The target is a Bet v I/major latex protein domain-containing protein from the lamiids, a group of flowering plants, and its sequence here may be a single domain. The site comprises its N-terminus, the strand that follows and a neighboring helix.

Target sequence: MGLKGKMIGQTNIHGPAGDVFHDVFSKRPHHLATMTPEKVQGFTLLGGDLGTVGSKICWHYTHDGKDRVAKQIIQDINEEKKSIVFKMIEGDLMELYKTFTIIYHVDVLGDKESLITWTLDYEKLKEDTPHPGTLLNFFLHMVEDIESHHIKNA

Starting binder, a 78-residue minibinder: MSRLRDDGKIRQLLVVYDDDGNEYEAYRDGDVVIATRNGTPYRAFRTDDDRFEAETDDEDILRVFEEFLAAADYELVR

This is the structural model for those sequences.
């Protein structure tokens, strides 16, 4: 197999309206540390304006029991399709991957039902670099934590 | 897109390519993992707790099964 790969994961959400799930990542990412503190500990705006294409952001997160850092540029935000594209520019992932892009998408199915899609689009540094399955699970469980937080505090 | 079926709560699909540009996909449907090369399906069946066995000797398809299963903490029986 070549070094380029893609992983896609989905989960259904039965809680707050789909706009809430889009807005958390597009407009209020600094709230994630309150909603899922075991996974996300911090968010910093490094450049540009919050919620804009071309802004630079930094995440502090815990994955596989280790404290991690990700610096990203927001490549796209589509309010109508409820999608956001994060491009990795620096961080722990770049020790394993030459390129790494994260796409977050919300399909609104009803007043209290949405389908969340995470897409990881990457190129590995080496053939034996693992595919990012545990990271995809991390993102899918993060959305479940957000759902639980909103239900508990509704 | 239509192949993003798994255990009903969390669904995962792996997409990889070989040097000739063939597209491989893998996903789980219950106790079966489906791998495709350019849409042609191959299957691996759950044999016990955390292991699956493939119905093919195609080495490229076997590698796709191994990579997909490893990402989901399962093993391929060789």
């Amino acid at each position: 197999m070549g070094l380029k790969g893609k992983m896609i994961g989905q989960t259904n959400i039965h809680g707050p309206a789909g706009d809430v799930f889009h807005d958390v990542f597009s407009k209020r990412p600094h709230h994630l540390a309150t909603m899922t503190p075991e996974k996300v500990q911090g968010f910093t705006l490094l450049g540009g304006d919050l919620g804009t294409v071309g802004s630079k952001i930094c995440w502090h997160y815990t994955h596989d029991g280790k404290d991690r850092v990700a610096k990203q540029i927001i490549q796209d935000i589509n309010e109508e399709k409820k999608s956001i594209v994060f491009k990795m520019i620096e961080g722990d992932l770049m020790e394993l991957y030459k390129t790494f892009t994260i796409i977050y998408h919300v399909d609104v199915l009803g007043d209290k039902e949405s389908l969340i899609t995470w897409t990881l689009d990457y190129e590995k540094l080496k053939e034996d670099t693992p595919h990012p399955g545990t990271l995809l699970n991390f993102f899918l469980h993060m959305v479940e934590d957000i759902e639980s937080h909103h239900i508990k505090n509704a | 897109m239509s192949r993003l079926r798994d255990d009903g709560k969390i669904r995962q699909l792996l997409v990889v390519y070989d040097d000739d540009g063939n597209e491989y996909e893998a996903y789980r449907d219950g106790d079966v993992v489906i791998a495709t090369r350019n849409g042609t399906p191959y299957r691996a069946f759950r044999t016990d707790d955390d292991r699956f066995e493939a119905e093919t000797d195609d080495e490229d398809i076997l590698r796709v099964f191994e990579e997909f299963l490893a990402a989901a903490d399962y093993e391929l029986v060789r």

All structures here, and all gains, losses and ties in binding, are computed estimates rather than measurements.

Initially, binder residues 11 to 17 run antiparallel to the target strand, joined by backbone hydrogen bonds. The preceding binder loop reaches the target helix, while a binder helix meets target M1 and H131. Each step makes substitutions in the parent, the best binder so far.

## Step 1

What do I10L, R11Y, L13Y and E67N do together? They are predicted to diminish binding sharply. Strand pairing survives, but Y11 lacks the arginine's hydrogen bond to target N12 and side-chain contact with target Q10. Binder L4 and V64 also lose contacts. The starting binder remains the parent.

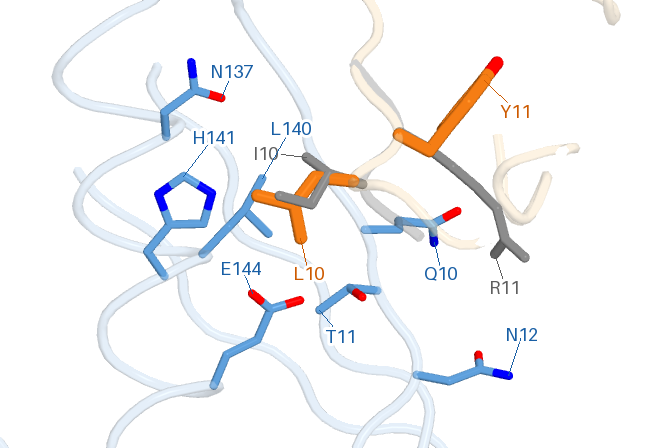
I10L and R11Y near target Q10, N12 and L140, with old side chains gray, new ones orange and target residues blue. These views use one predicted model apiece and draw its polar contacts as dashes; a bond that most other predictions lack is treated as absent in the text.

## Step 2

How do L4N, K9S, Y17D and D18V fare? Predicted affinity falls steeply, so they are dropped. S9 loses the backbone hydrogen bond to target T11, and N4 moves from target Q10 to T134. D17 adds a backbone bond to target K4, which apparently cannot compensate.

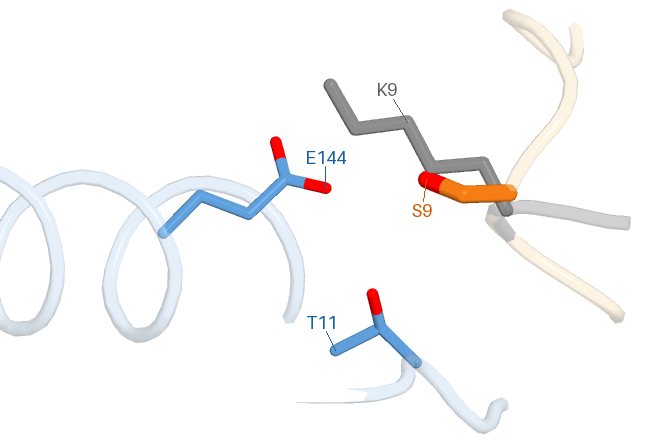
K9S beside target T11 and E144.

## Step 3

What follows from L4I, Q12L, L14I and V15Y? The set is predicted to be strongly deleterious and is discarded. Leucine at 12 still meets target L136 but cannot replace glutamine's hydrogen bond to target N137. I14 keeps target M7 but loses H131, and I4 leaves target Q10.

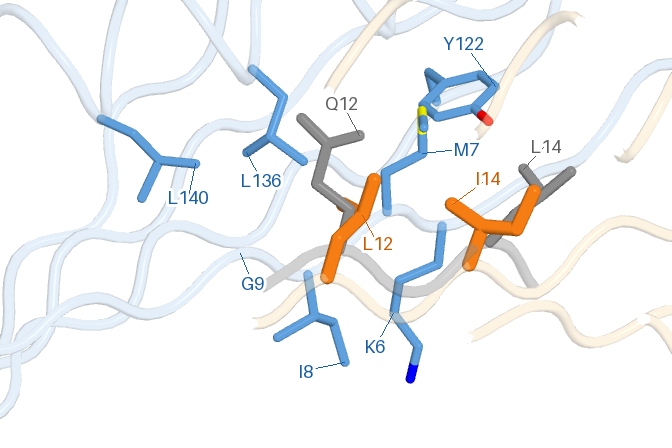
Q12L and L14I near target M7 and L136.

## Step 4

And Q12H, V15W, D18Y and D60F? Predicted binding drops heavily, and the parent stays. The binder shifts, losing the backbone bonds from positions 11 and 15 to target Q10 and K6, while Y18 and F60 leave target M1. The added bulk may not fit the original arrangement.

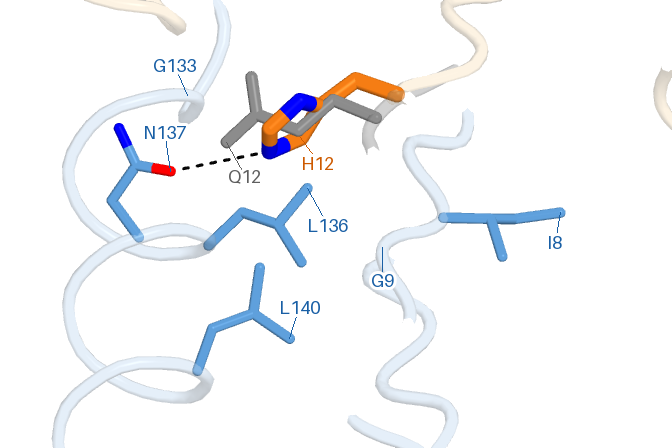
Q12H near target I8, G9 and L136.

## Step 5

What comes of L4N, L14M, Y17R and R63N? They are predicted to diminish binding greatly and are not kept. M14 and R17 preserve their predecessors' contacts, but N4 disengages, binder R11 loses its bond to target N12, and binder V64 leaves target M1. These scattered losses may add up.

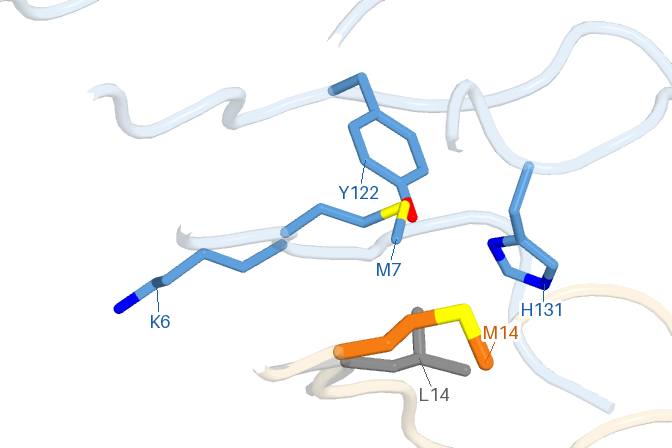
L14M beside target M7 and H131.

## Step 6

How does the binder respond to L4E, L14Y, V15L and D60L? Predicted affinity plunges, leaving the parent unchanged. The binder sits differently: Y14 loses target M7 and H131, L15 no longer pairs with target K6, and binder V16, D18 and L60 lose their hold on target M1.

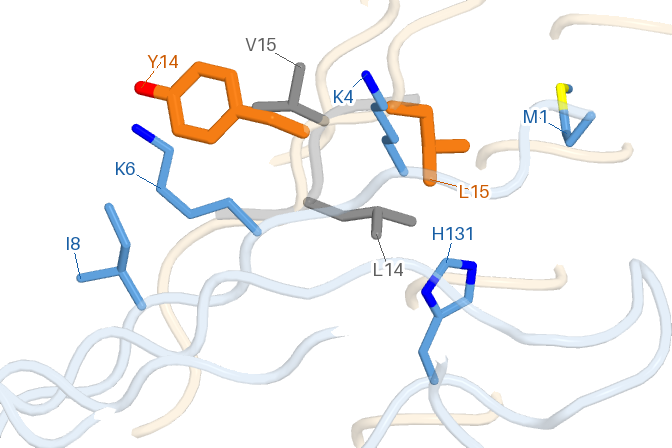
L14Y and V15L near target K6, I8 and H131, with the old binder overlaid on the new pose.

## Step 7

What does L13T do? It is predicted to boost binding and gives a new parent. Threonine keeps the backbone bond to target I8 while giving up side-chain contact with it. Elsewhere, binder R5 gains a salt bridge to target E144 and binder L4 leaves target Q10. Threonine's beta-branched shape favors strands, which may help steady the pairing.

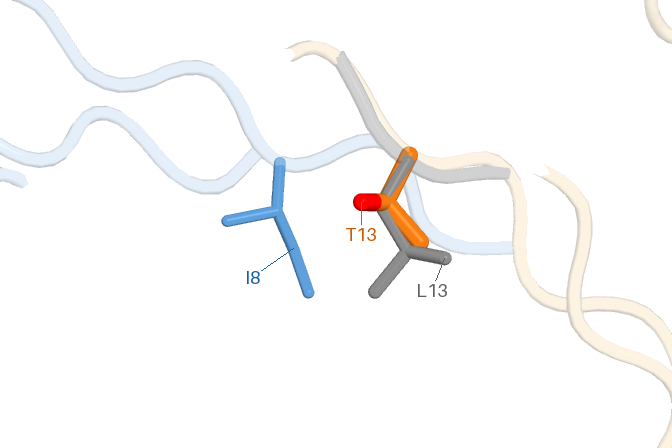
L13T beside target I8.

## Step 8

What happens with I10V, Q12E, V15T and E67V? The combination is predicted to be highly deleterious and is set aside. The shorter V10 only grazes target L140, and V67 cannot hydrogen-bond to target H131. E12 places a charge against nonpolar target L136, probably another cost.

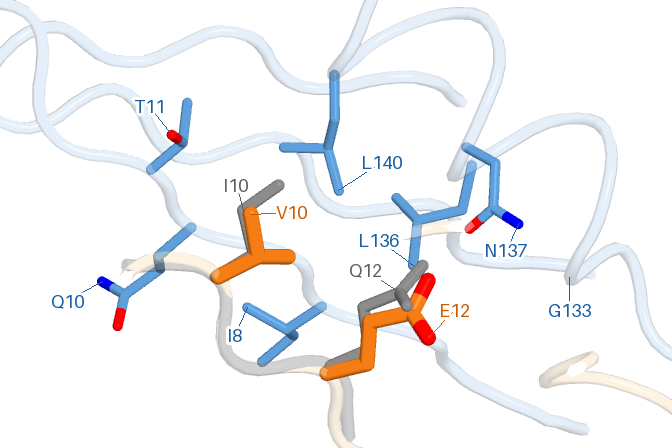
Q12E and I10V near target L136 and L140.

## Step 9

How about K9R, Q12F, R63E and F68W? Predicted affinity rises, and all four are carried forward. R9 forms a backbone bond to target T11 and a salt bridge with target E144. F12 trades target L136 for M7, a suitably nonpolar partner, and E63 hydrogen-bonds to the backbone of target M1. W68 stays off the interface, while binder R3, L4 and D60 gain contacts. The credit cannot be divided among the substitutions.

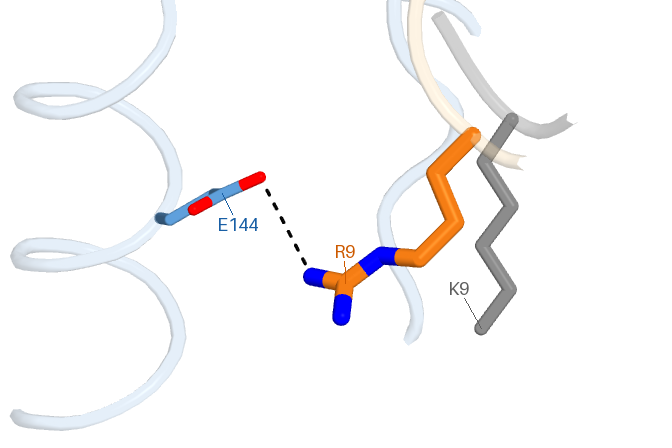
K9R beside target E144.

## Step 10

Where do T13W, L14V, V15N and V16Q lead? They are predicted to diminish binding severely, and the parent stands. Backbone pairing holds, W13 adds contact with target I8 and Q10, V14 trades target H131 for M7, and Q16 bonds to H131. These contacts do not explain the decline, though asparagine's low strand propensity may contribute.

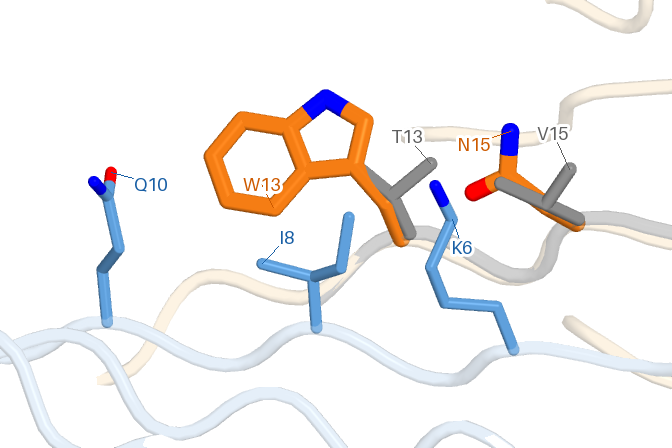
T13W and V15N near target K6, I8 and Q10.

## Step 11

What is the effect of R3Q, F12W, L14E and Y24V? Predicted affinity falls a long way, so none is retained. Q3 loses the backbone bond to target N137, W12 moves from target M7 to L136, and E14 scarcely reaches target H131. The small V24 no longer touches target M1, as the tyrosine did.

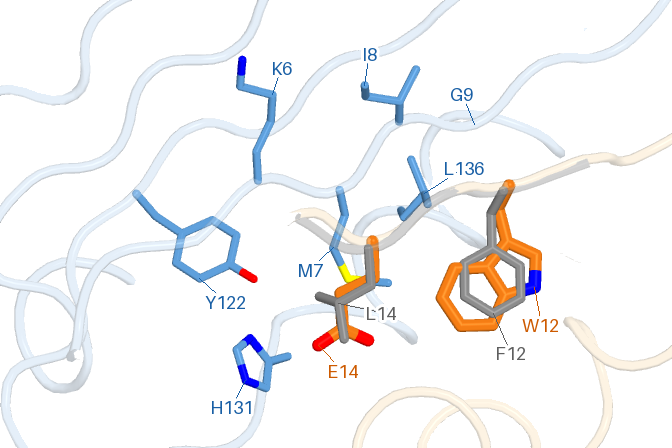
F12W and L14E near target M7, H131 and L136.

## Step 12

What does T47V change? It is predicted to be neutral and is not adopted. Neither residue has lasting contact with the target, and the two are similar in shape, which plausibly explains the tie.

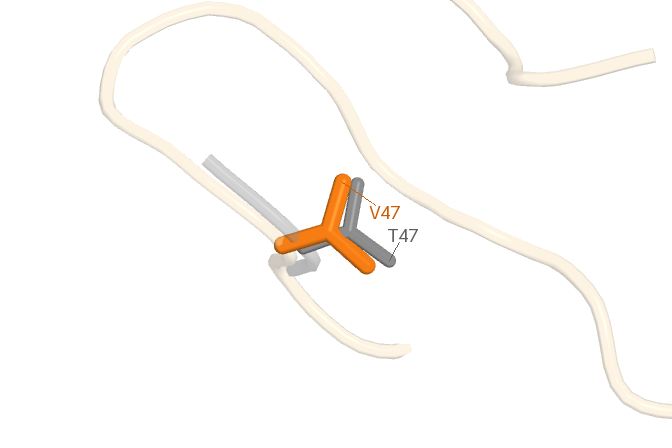
T47V, with no target residue close enough to draw.

## Step 13

What do R9K, I10P, T13V and V16M bring? Predicted binding is about level, and the parent is unchanged. K9 loses arginine's bonds, and P10 moves from target L140 to Q10 and T11. Meanwhile V13 gains side-chain contact with target I8, and M16 reaches target H131 as well as M1. Gains and losses may cancel.

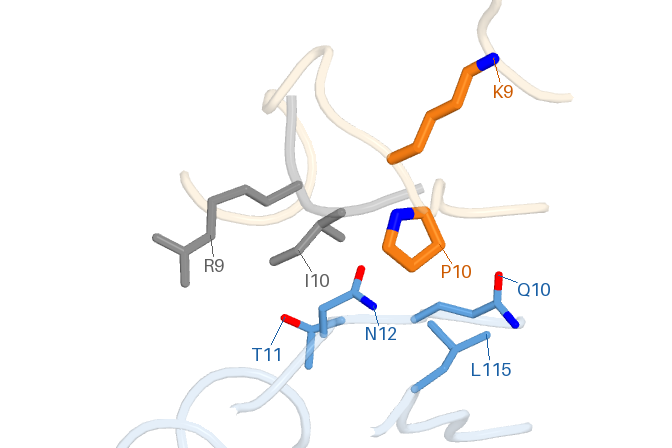
I10P and R9K near target Q10, T11 and N12, with the old binder overlaid on the new pose.

## Step 14

How does L14T fare? Predicted affinity hardly moves, so the parent keeps leucine. Threonine rests against target M7 instead of H131, and binder R3 loses its bond to target N137. Position 14 evidently tolerates a smaller side chain.

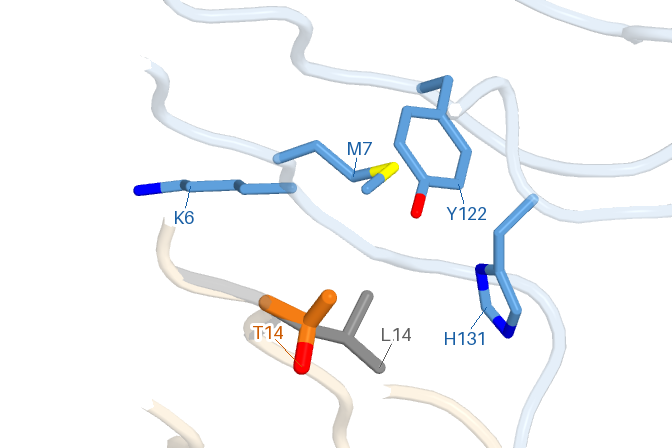
L14T near target M7 and H131.

## Step 15

What results from Y17W, E25R, V32T and E67Q? They are predicted to be beneficial and enter the parent. W17 keeps the backbone bond to target G2 and spreads across target K4, G5 and K6, where tyrosine covered only K4. Glycine and the aliphatic stems of lysines can suit a broad ring. Q67 preserves the bond to target H131, R25 merely brushes target I8, and T32 lies away from the interface. W17 is a plausible contributor, but is not tested alone.

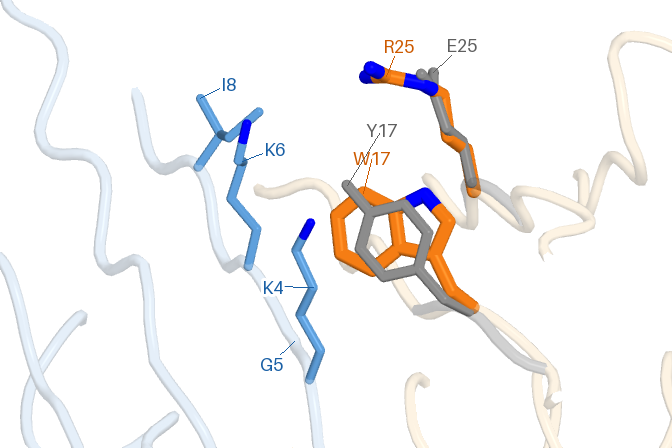
Y17W and E25R near target K4, G5, K6 and I8.

## Step 16

What about F12E, L14H, D19N and A71V? The set is predicted to be very deleterious and is dropped. Charged E12 loses target M7, and H14 pairs with target I8, suggesting that the strand has slipped. V71 reaches target G133, L136 and N137, but binder L4 loses G133 and L136.

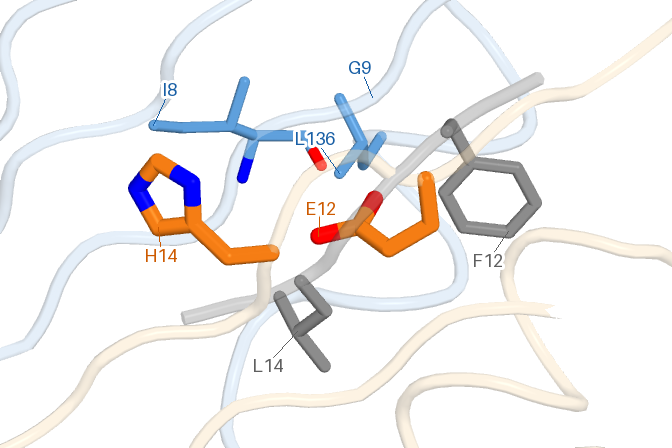
L14H and F12E near target I8, G9 and L136, with the old binder overlaid on the new pose.

## Step 17

What does I10N do? It is predicted to diminish binding, so isoleucine stays. Asparagine still touches target L140 and adds hydrogen bonds to target T11 and E144, but binder R9 loses its backbone bond to T11. The new bonds may not repay that loss and the cost of putting a polar group against leucine.

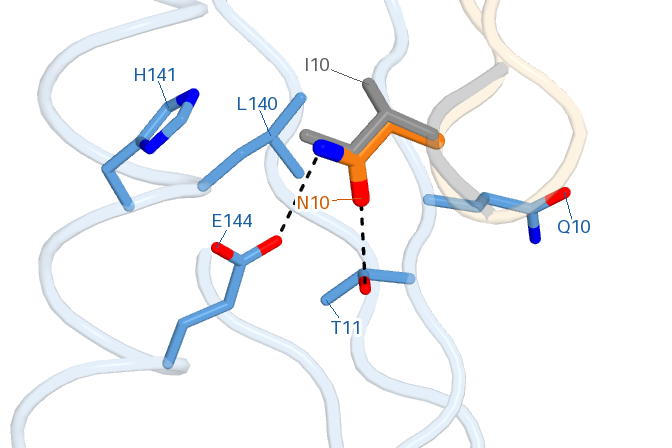
I10N near target T11, L140 and E144.

## Step 18

And R9L? Predicted affinity falls, and arginine is retained. In this parent, R9 bonds to target T11 and the backbone of target N12. Leucine makes neither bond, and binder I10 also leaves target L140, suggesting that position 9 helps seat the loop.

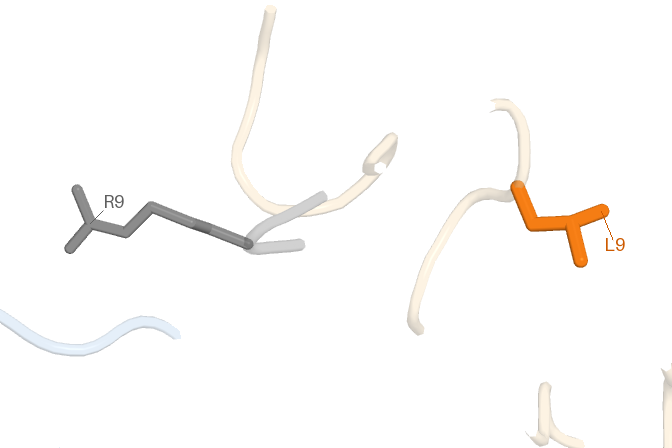
R9L with the old binder overlaid on the new pose and no target residue close enough to draw.

## What the predictions favor

The best design comes from step 15 and carries K9R, Q12F, L13T, Y17W, E25R, V32T, R63E, E67Q and F68W. It is predicted to bind far better than the start, with a confidently modelled interface.

Final binder: MSRLRDDGRIRFTLVVWDDDGNEYRAYRDGDTVIATRNGTPYRAFRTDDDRFEAETDDEDILEVFEQWLAAADYELVR

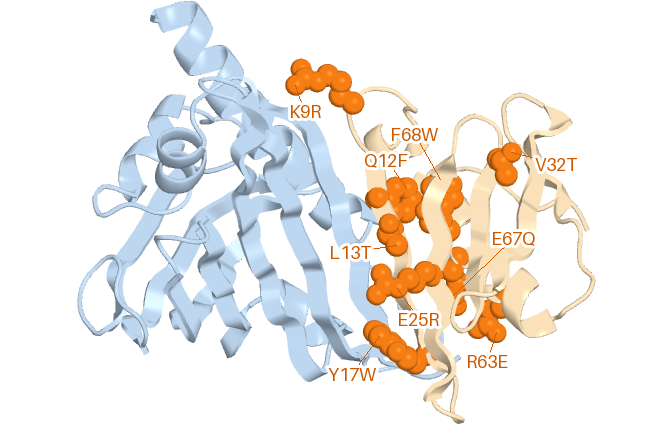
The final complex, with the target pale blue, the binder pale orange and side chains that differ from the start as orange spheres.

The predictions favor an intact strand pairing, with binder positions 11, 13, 15 and 17 bonded to the backbone of target Q10, I8, K6 and G2. Threonine suits position 13, and leucine or threonine serves at 14. Phenylalanine at 12 against target M7 and tryptophan at 17 over target K4 to K6 also appear suitable, though both arrive with other substitutions.

In the binder loop, L4 lies against the target helix, arginine is preferred to leucine at 9, and isoleucine to asparagine at 10, although K9 with P10 is tolerated in one combination. At the other end, binder V16, Y24, D60, E63 and V64 surround target M1, and a polar side chain at 67 bonds to target H131.

Combinations that displace the strand, place an acid at 12 or put an aromatic at 13 or 15 all fare poorly in the predictions, though no single member can be blamed. Extra hydrogen bonds alone do not ensure higher predicted affinity, especially where they replace a nonpolar side chain beside target L140.